# Substitutions in a minibinder against HigA

The binder covered a surface of the bacterial protein HigA made up of an exposed N-terminal strand and the two helices beside it. Such a surface offers backbone groups for hydrogen bonding as well as a mixture of nonpolar and charged side chains.

Target sequence: MDIFFKTKKLQKICSTKRAAVKELGPKGGKKLMQRLSELSAAITLSDISYLPPPRLHELSGNRKGQFSVDLDHPYRLLFIPANESIPMRDDGGMNKEKIDQIEISEIEDTH

Starting binder, 83 residues: RYRLNIALMFFDLMEEYIVDPGGAGDQLRRLARGRIRQRPLVGATAQRFLDIADAEPDPERRRRALERLRREFERELERERRR

All structures and binding changes described here were computed predictions, not measurements.

At the start, the binder's N-terminal loop ran along target Ile3, Phe4 and Phe5. Its first helix lay across the regions around target Thr16 and Ser37, and its second reached target Gln34 and Ala41. Each step modified the best design so far, called the reference, and was compared with it. All substitutions were in the binder.

## Step 1: Arg3Gly/Leu4Lys/Arg35Trp

Arg3Gly/Leu4Lys/Arg35Trp was predicted to be very harmful. In the reference, both arginines formed salt bridges with target Asp2, while binder Leu4 lay against target Ile3 and Phe5. The variant could not be placed reliably. Removing the salt bridges and putting a charge beside nonpolar residues may both have contributed.

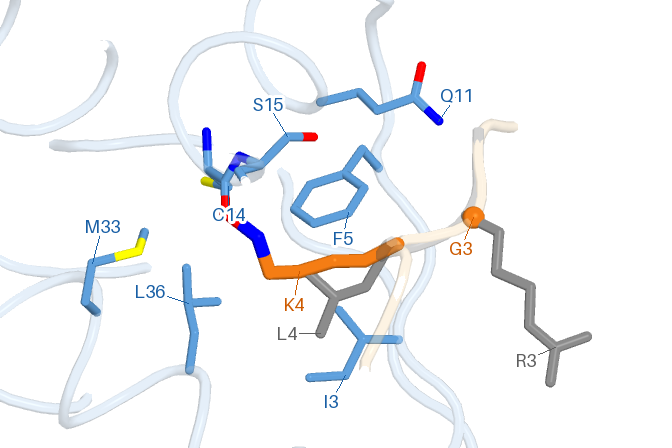
Leu4Lys and Arg3Gly, with old side chains gray, new ones orange, and target residues, including Ile3, Phe5 and Gln11, blue. Each close-up shows one of several predicted models, with close polar atoms joined by dashes; the text follows the consensus of the predictions, so the two can differ.

## Step 2: Arg1Ile/Tyr2Met/Asp12Leu

Arg1Ile/Tyr2Met/Asp12Leu was computed to be strongly unfavorable. Binder Arg1 had rested on target Phe4 and hydrogen-bonded to the backbone of target Ala82, while Tyr2 covered target Phe5 through Lys8. Binder Asp12 had bonded to the backbone of target Lys17. No dependable arrangement emerged, but isoleucine and leucine side chains cannot make those hydrogen bonds.

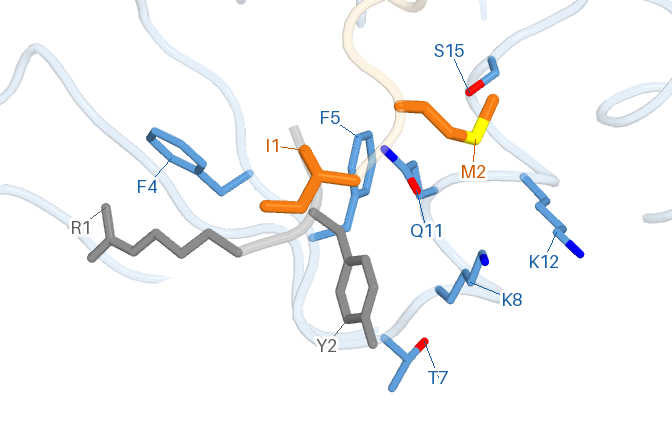
Tyr2Met and Arg1Ile, laid onto the earlier design's pose, near target Phe4, Phe5 and Lys8.

## Step 3: Glu16Tyr/Leu31Asn/Arg35Asn

Glu16Tyr/Leu31Asn/Arg35Asn was predicted to be harmless but no improvement, so it was not kept. Binder position 16 traded a salt bridge with target Lys17 for packing against target Lys30 and Met33. Binder Asn31 added target Ser37 and Glu38 to the existing Ala41 contact, and position 35 lost its bridge to target Asp2. The binder shifted, and new packing may have offset the lost charge pairs.

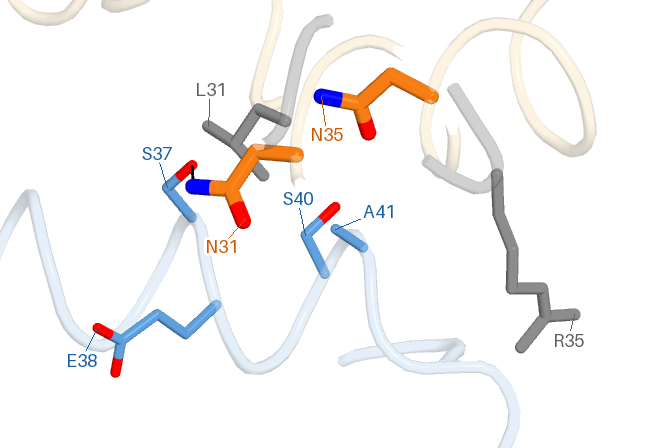
Leu31Asn and Arg35Asn near target Ser37, Glu38, Ser40 and Ala41, with the old binder laid onto the new pose.

## Step 4: Leu8Tyr/Met9Arg/Leu13His

The prediction for Leu8Tyr/Met9Arg/Leu13His was unfavorable. In the binder's first helix, Leu8 had contacted target Ser15 and Thr16, Met9 had lain against target Leu36, Ser37 and Ser40, and Leu13 had only grazed the surface. The variant's placement was uncertain, though arginine plausibly suited the patch around target Leu36 less well than nonpolar methionine.

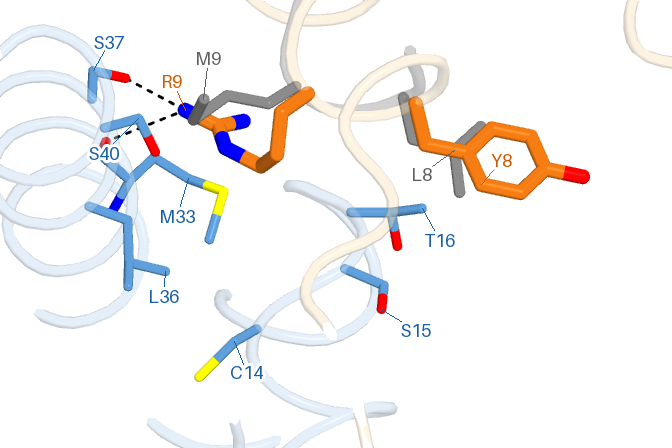
Met9Arg and Leu8Tyr near target Ser15, Thr16, Leu36 and Ser37.

## Step 5: Arg1Phe/Arg3Leu

Arg1Phe/Arg3Leu was predicted to do considerable harm. Both binder arginines had combined packing against target Phe4 with a polar contact, to target Ala82 and Asp2 respectively. The new contacts could not be assigned with confidence, but the result suggests that nonpolar bulk alone did not replace this pair.

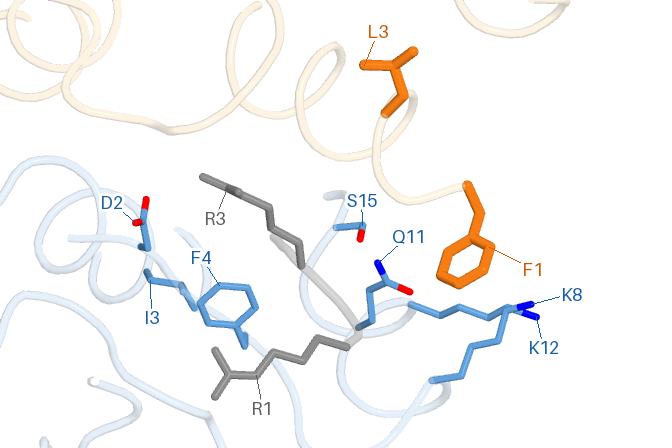
Arg1Phe and Arg3Leu, laid onto the earlier design's pose, near target Asp2, Phe4 and Gln11.

## Step 6: Tyr2Ile/Ala7Pro/Arg39Ala

Tyr2Ile/Ala7Pro/Arg39Ala was predicted to be helpful and became the reference. Binder Ile2 kept tyrosine's backbone hydrogen bond with target Phe5 and its packing, except against target Lys6. Binder positions 7 and 39 made no lasting target contact before or after. Isoleucine favors an extended backbone and proline can suit a helix's first turn, but the contacts themselves did not explain the gain.

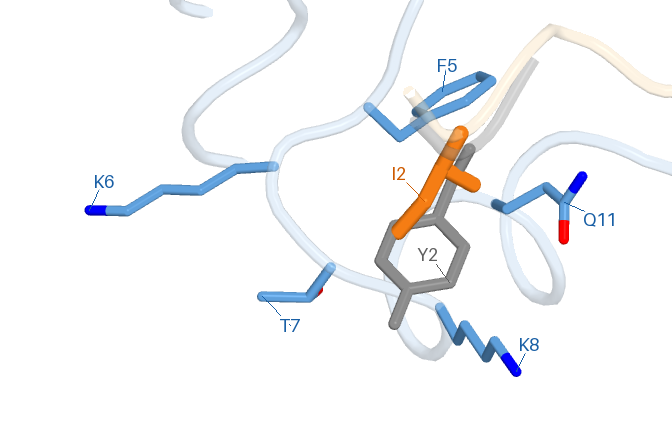
Tyr2Ile beside target Phe5, Lys6, Thr7, Lys8 and Gln11.

## Step 7: Leu8Gly/Met9Arg

Leu8Gly/Met9Arg was computed to be highly unfavorable. Binder Leu8 had covered target Ser15 and Thr16, and Met9 had met target Met33, Leu36 and Ser37. The variant gave no trustworthy complex. Glycine removes packing surface and tends to destabilize helices, which may have compounded the cost of a charge at position 9.

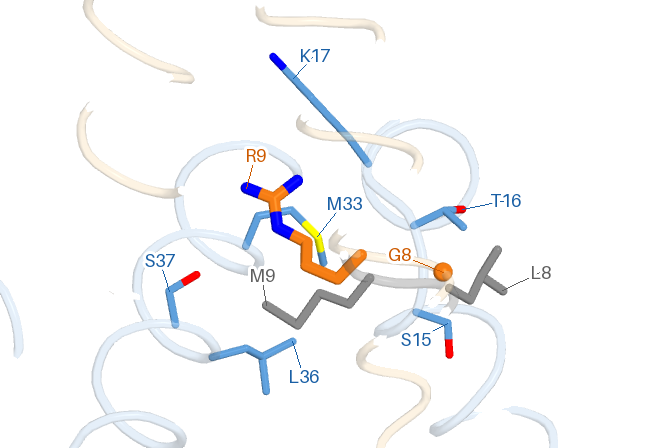
Met9Arg and Leu8Gly near target Thr16, Met33, Leu36 and Ser37.

## Step 8: Arg3Val/Leu4Ile

Arg3Val/Leu4Ile was predicted to be severely harmful. Binder Arg3 had engaged target Asp2 and Phe4, and Leu4 had paired its backbone with target Ile3. Valine cannot form a salt bridge, and isoleucine branches closer to the backbone than leucine. Either could have mattered, but the modelled complex was too uncertain to tell.

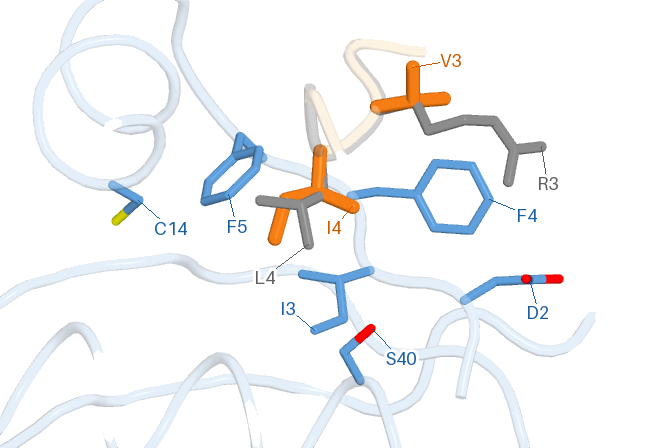
Arg3Val and Leu4Ile beside target Asp2, Ile3, Phe4 and Phe5.

## Step 9: Gly25Arg/Arg70Lys

Gly25Arg/Arg70Lys was computed to be favorable and was carried forward. Neither position, in the binder's second and fourth helices, held a target contact before or after, and binder Arg30 lost its packing against target Ala41. The contacts offered no explanation, although replacing glycine may have steadied the second helix.

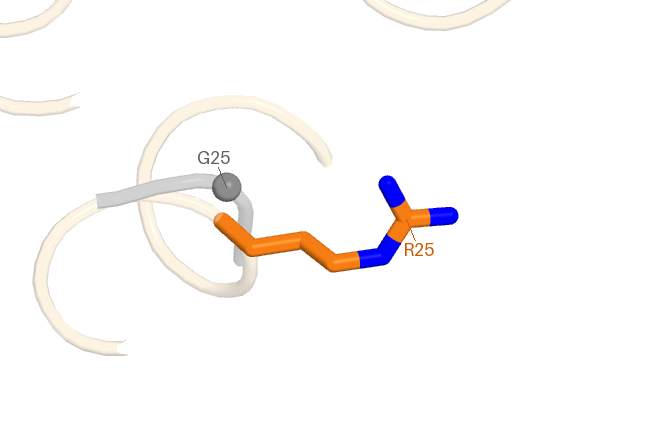
Gly25Arg, with no target residue near enough to be drawn.

## Step 10: Arg3Leu/Asp12His

The computed effect of Arg3Leu/Asp12His was strongly unfavorable. Binder Leu3 preserved arginine's packing against target Phe4 and its backbone bond to target Gln11. Binder His12 still touched target Thr16 but lost the hydrogen bond to the Lys17 backbone. That loss may have mattered, as may the removal of positive charge near target Asp2.

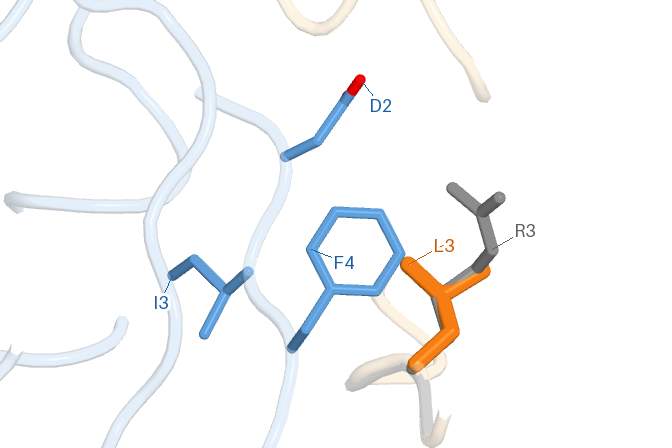
Arg3Leu beside target Asp2, Ile3 and Phe4.

## Step 11: Ile2Phe/Glu16Arg/Ile36Ser

Ile2Phe/Glu16Arg/Ile36Ser was predicted to be very harmful. Binder Phe2 kept isoleucine's partners, and Ser36 gained a hydrogen bond to target Asp2. At binder position 16, however, a salt bridge with target Lys17 gave way to two neighboring positive charges. Repulsion is a likely contributor, though it was not tested alone.

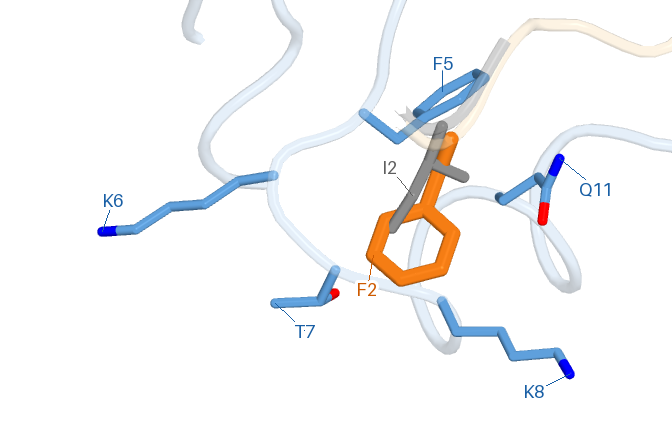
Ile2Phe beside target Phe5, Thr7, Lys8 and Gln11.

## Step 12: Ile2Val/Leu4Val/Arg30Lys

Ile2Val/Leu4Val/Arg30Lys was computed to be markedly unfavorable. Both valines maintained backbone pairing with the target strand, but Val2 no longer reached target Thr7. Binder Lys30 lacked arginine's salt bridge with target Glu38, and Arg1 exchanged its bond to target Ala82 for a bridge to Glu103. The shorter side chains may have seated the loop less snugly.

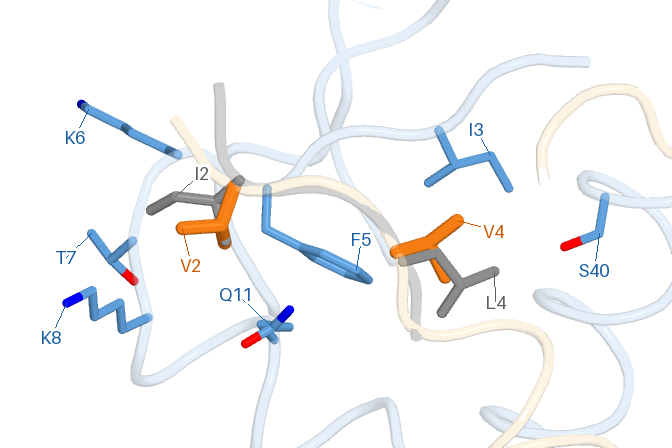
Ile2Val and Leu4Val near target Ile3, Phe5, Thr7 and Gln11.

## Step 13: Arg1Ile/Arg37Lys/Gln38Lys

Arg1Ile/Arg37Lys/Gln38Lys was predicted to be harmful. Binder Ile1 stayed against target Phe4 but lacked arginine's hydrogen bonds to target Ala82 and Gln101. The two lysines reproduced neither the salt bridge nor the hydrogen bond that binder Arg37 and Gln38 had made with target Asp2. The cost probably lay among these lost polar contacts.

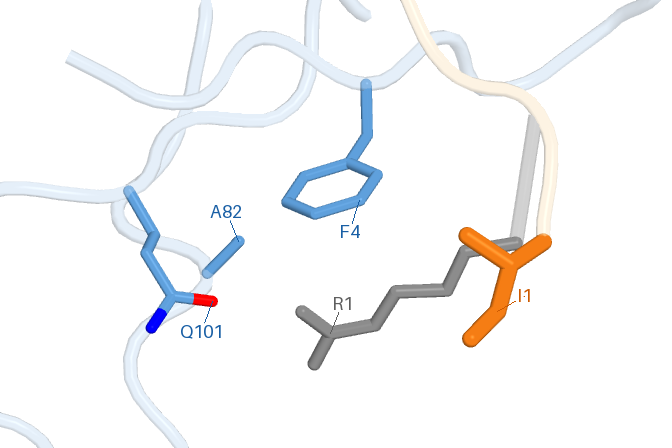
Arg1Ile with target Phe4, Ala82 and Gln101.

## Step 14: Ile6Arg/Leu8Ile/Gln38Lys

For Ile6Arg/Leu8Ile/Gln38Lys, the computed result was unfavorable. Binder Arg6 hydrogen-bonded to target Ser40, which isoleucine had only brushed, and to the backbone of target Met1. However, binder Ile8 drew away from target Thr16, and positions 37 and 38 again lost their bonds to target Asp2. These losses apparently outweighed the additions.

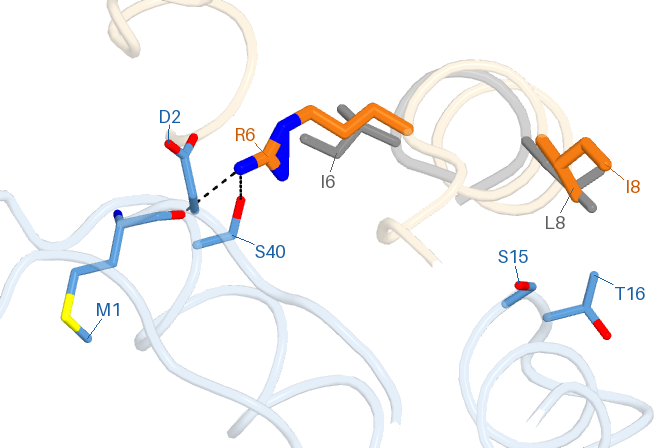
Ile6Arg and Leu8Ile near target Met1, Thr16 and Ser40.

## Step 15: Arg3Val/Leu8His/Asp12Trp

Arg3Val/Leu8His/Asp12Trp was predicted to be highly harmful. Binder Val3 retained arginine's contacts, while position 8 moved from target Thr16 to Ser15. Binder Trp12 spread over target Lys17, Ala20, Gly29, Lys30 and Met33 but gave up the hydrogen bond to the Lys17 backbone. Broader packing evidently did not compensate for the other changes.

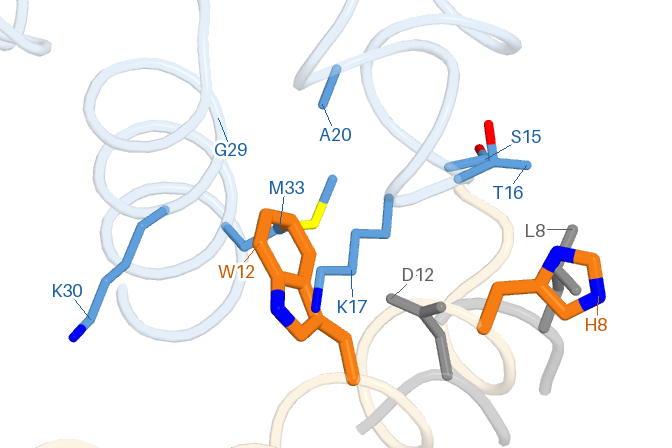
Asp12Trp and Leu8His near target Ser15, Thr16, Lys17 and Met33.

## Step 16: Arg1Leu/Ile2Met/Leu4Met

Arg1Leu/Ile2Met/Leu4Met was computed to be very unfavorable. The methionines preserved the loop's backbone pairing and packing, and binder Met4 also reached target Leu36. Binder Leu1 touched target Phe4 and Glu103 but could not bond to Ala82 or Gln101. Those missing bonds, or methionine's greater flexibility, may account for the result.

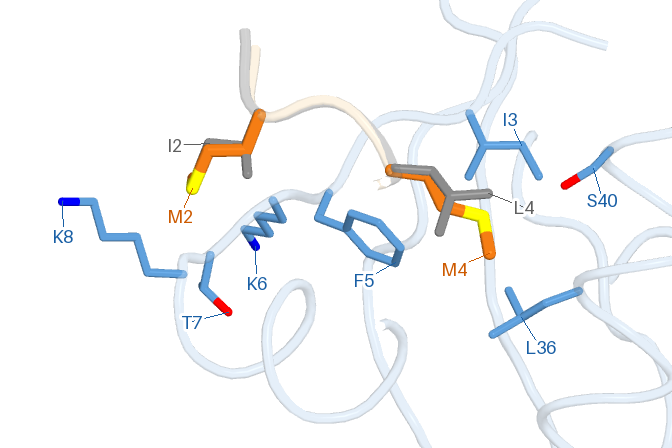
Ile2Met and Leu4Met near target Ile3, Phe5, Lys8 and Leu36.

## Step 17: Arg1Leu/Asp12Gln/Gln27Met

A large harmful effect was predicted for Arg1Leu/Asp12Gln/Gln27Met. Binder Gln12 kept aspartate's contacts, and Met27 added target Met33 to its packing against Gln34 and Ser37. The clearest loss was again the hydrogen bonding of binder Arg1, which implicates that residue without isolating it.

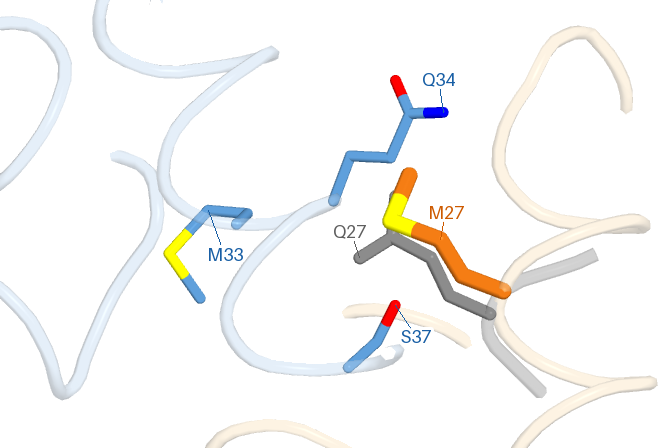
Gln27Met beside target Met33, Gln34 and Ser37.

## Step 18: Asp12Ser/Met14Leu/Arg30Ala

Asp12Ser/Met14Leu/Arg30Ala was predicted to be very helpful and became the reference. Binder Ser12 kept the contact with target Thr16 and the bond to the Lys17 backbone, while position 14 remained out of contact. Binder Ala30 lay against target Ser37 and Glu38 without arginine's salt bridge, and Arg37 lost its bridge to target Asp2.

Meanwhile, binder Met9 gained a backbone hydrogen bond with target Ser15 and packing against Leu36, and binder Ile6 settled onto target Ser40. Smaller side chains may have let the helices approach more closely, although no single substitution can be credited.

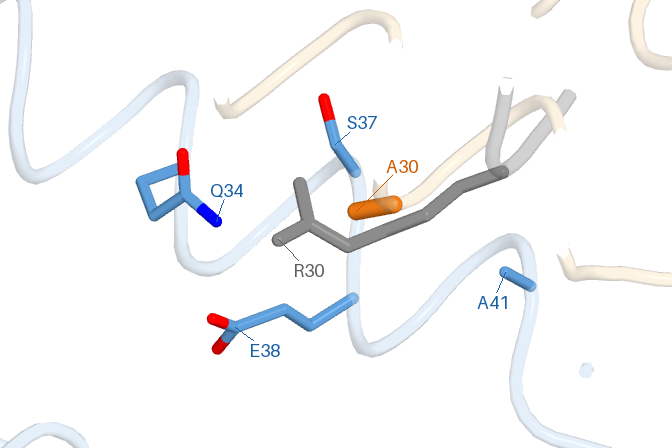
Arg30Ala near target Gln34, Ser37, Glu38 and Ala41.

## Tyr2Ile/Ala7Pro/Asp12Ser/Met14Leu/Gly25Arg/Arg30Ala/Arg39Ala/Arg70Lys

The best design combined steps 6, 9 and 18. It was computed to be far more favorable than the start, with a confidently modelled interface.

Final sequence: RIRLNIPLMFFSLLEEYIVDPGGARDQLRALARGRIRQAPLVGATAQRFLDIADAEPDPERRRRALERLKREFERELERERRR

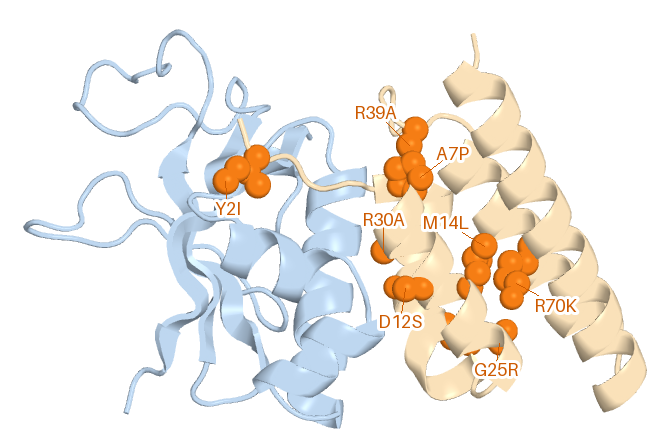
The final complex, with HigA pale blue, the binder pale orange, and side chains that differ from the start as orange spheres.

## What HigA wants from a binder

The predictions favor an extended binder loop whose backbone pairs with target Ile3 and Phe5. Its preferred side chains were isoleucine at position 2, leucine at 4, and arginines at 1 and 3 against target Phe4, with Arg1 also bonding to target Ala82 and Gln101. Every variant that replaced binder Arg1, Arg3 or Leu4 fared worse, though each carried more than one substitution.

In the binder's helices, the predictions favor leucine at position 8 against target Thr16, methionine at 9 against target Met33 and Leu36, and a small hydrogen-bonding residue at 12 for the target Lys17 backbone. The best design also placed Gln27 at target Gln34, a compact Ala30 against target Ser37 and Glu38, and Gln38 within bonding reach of target Asp2.

The predictions argue against nonpolar replacements for the N-terminal arginines, positive charge at binder positions 4, 9 or 16, and bulky residues at 12. Overall, they favor a close fit that preserves hydrogen bonds to the target backbone over simply adding contact surface.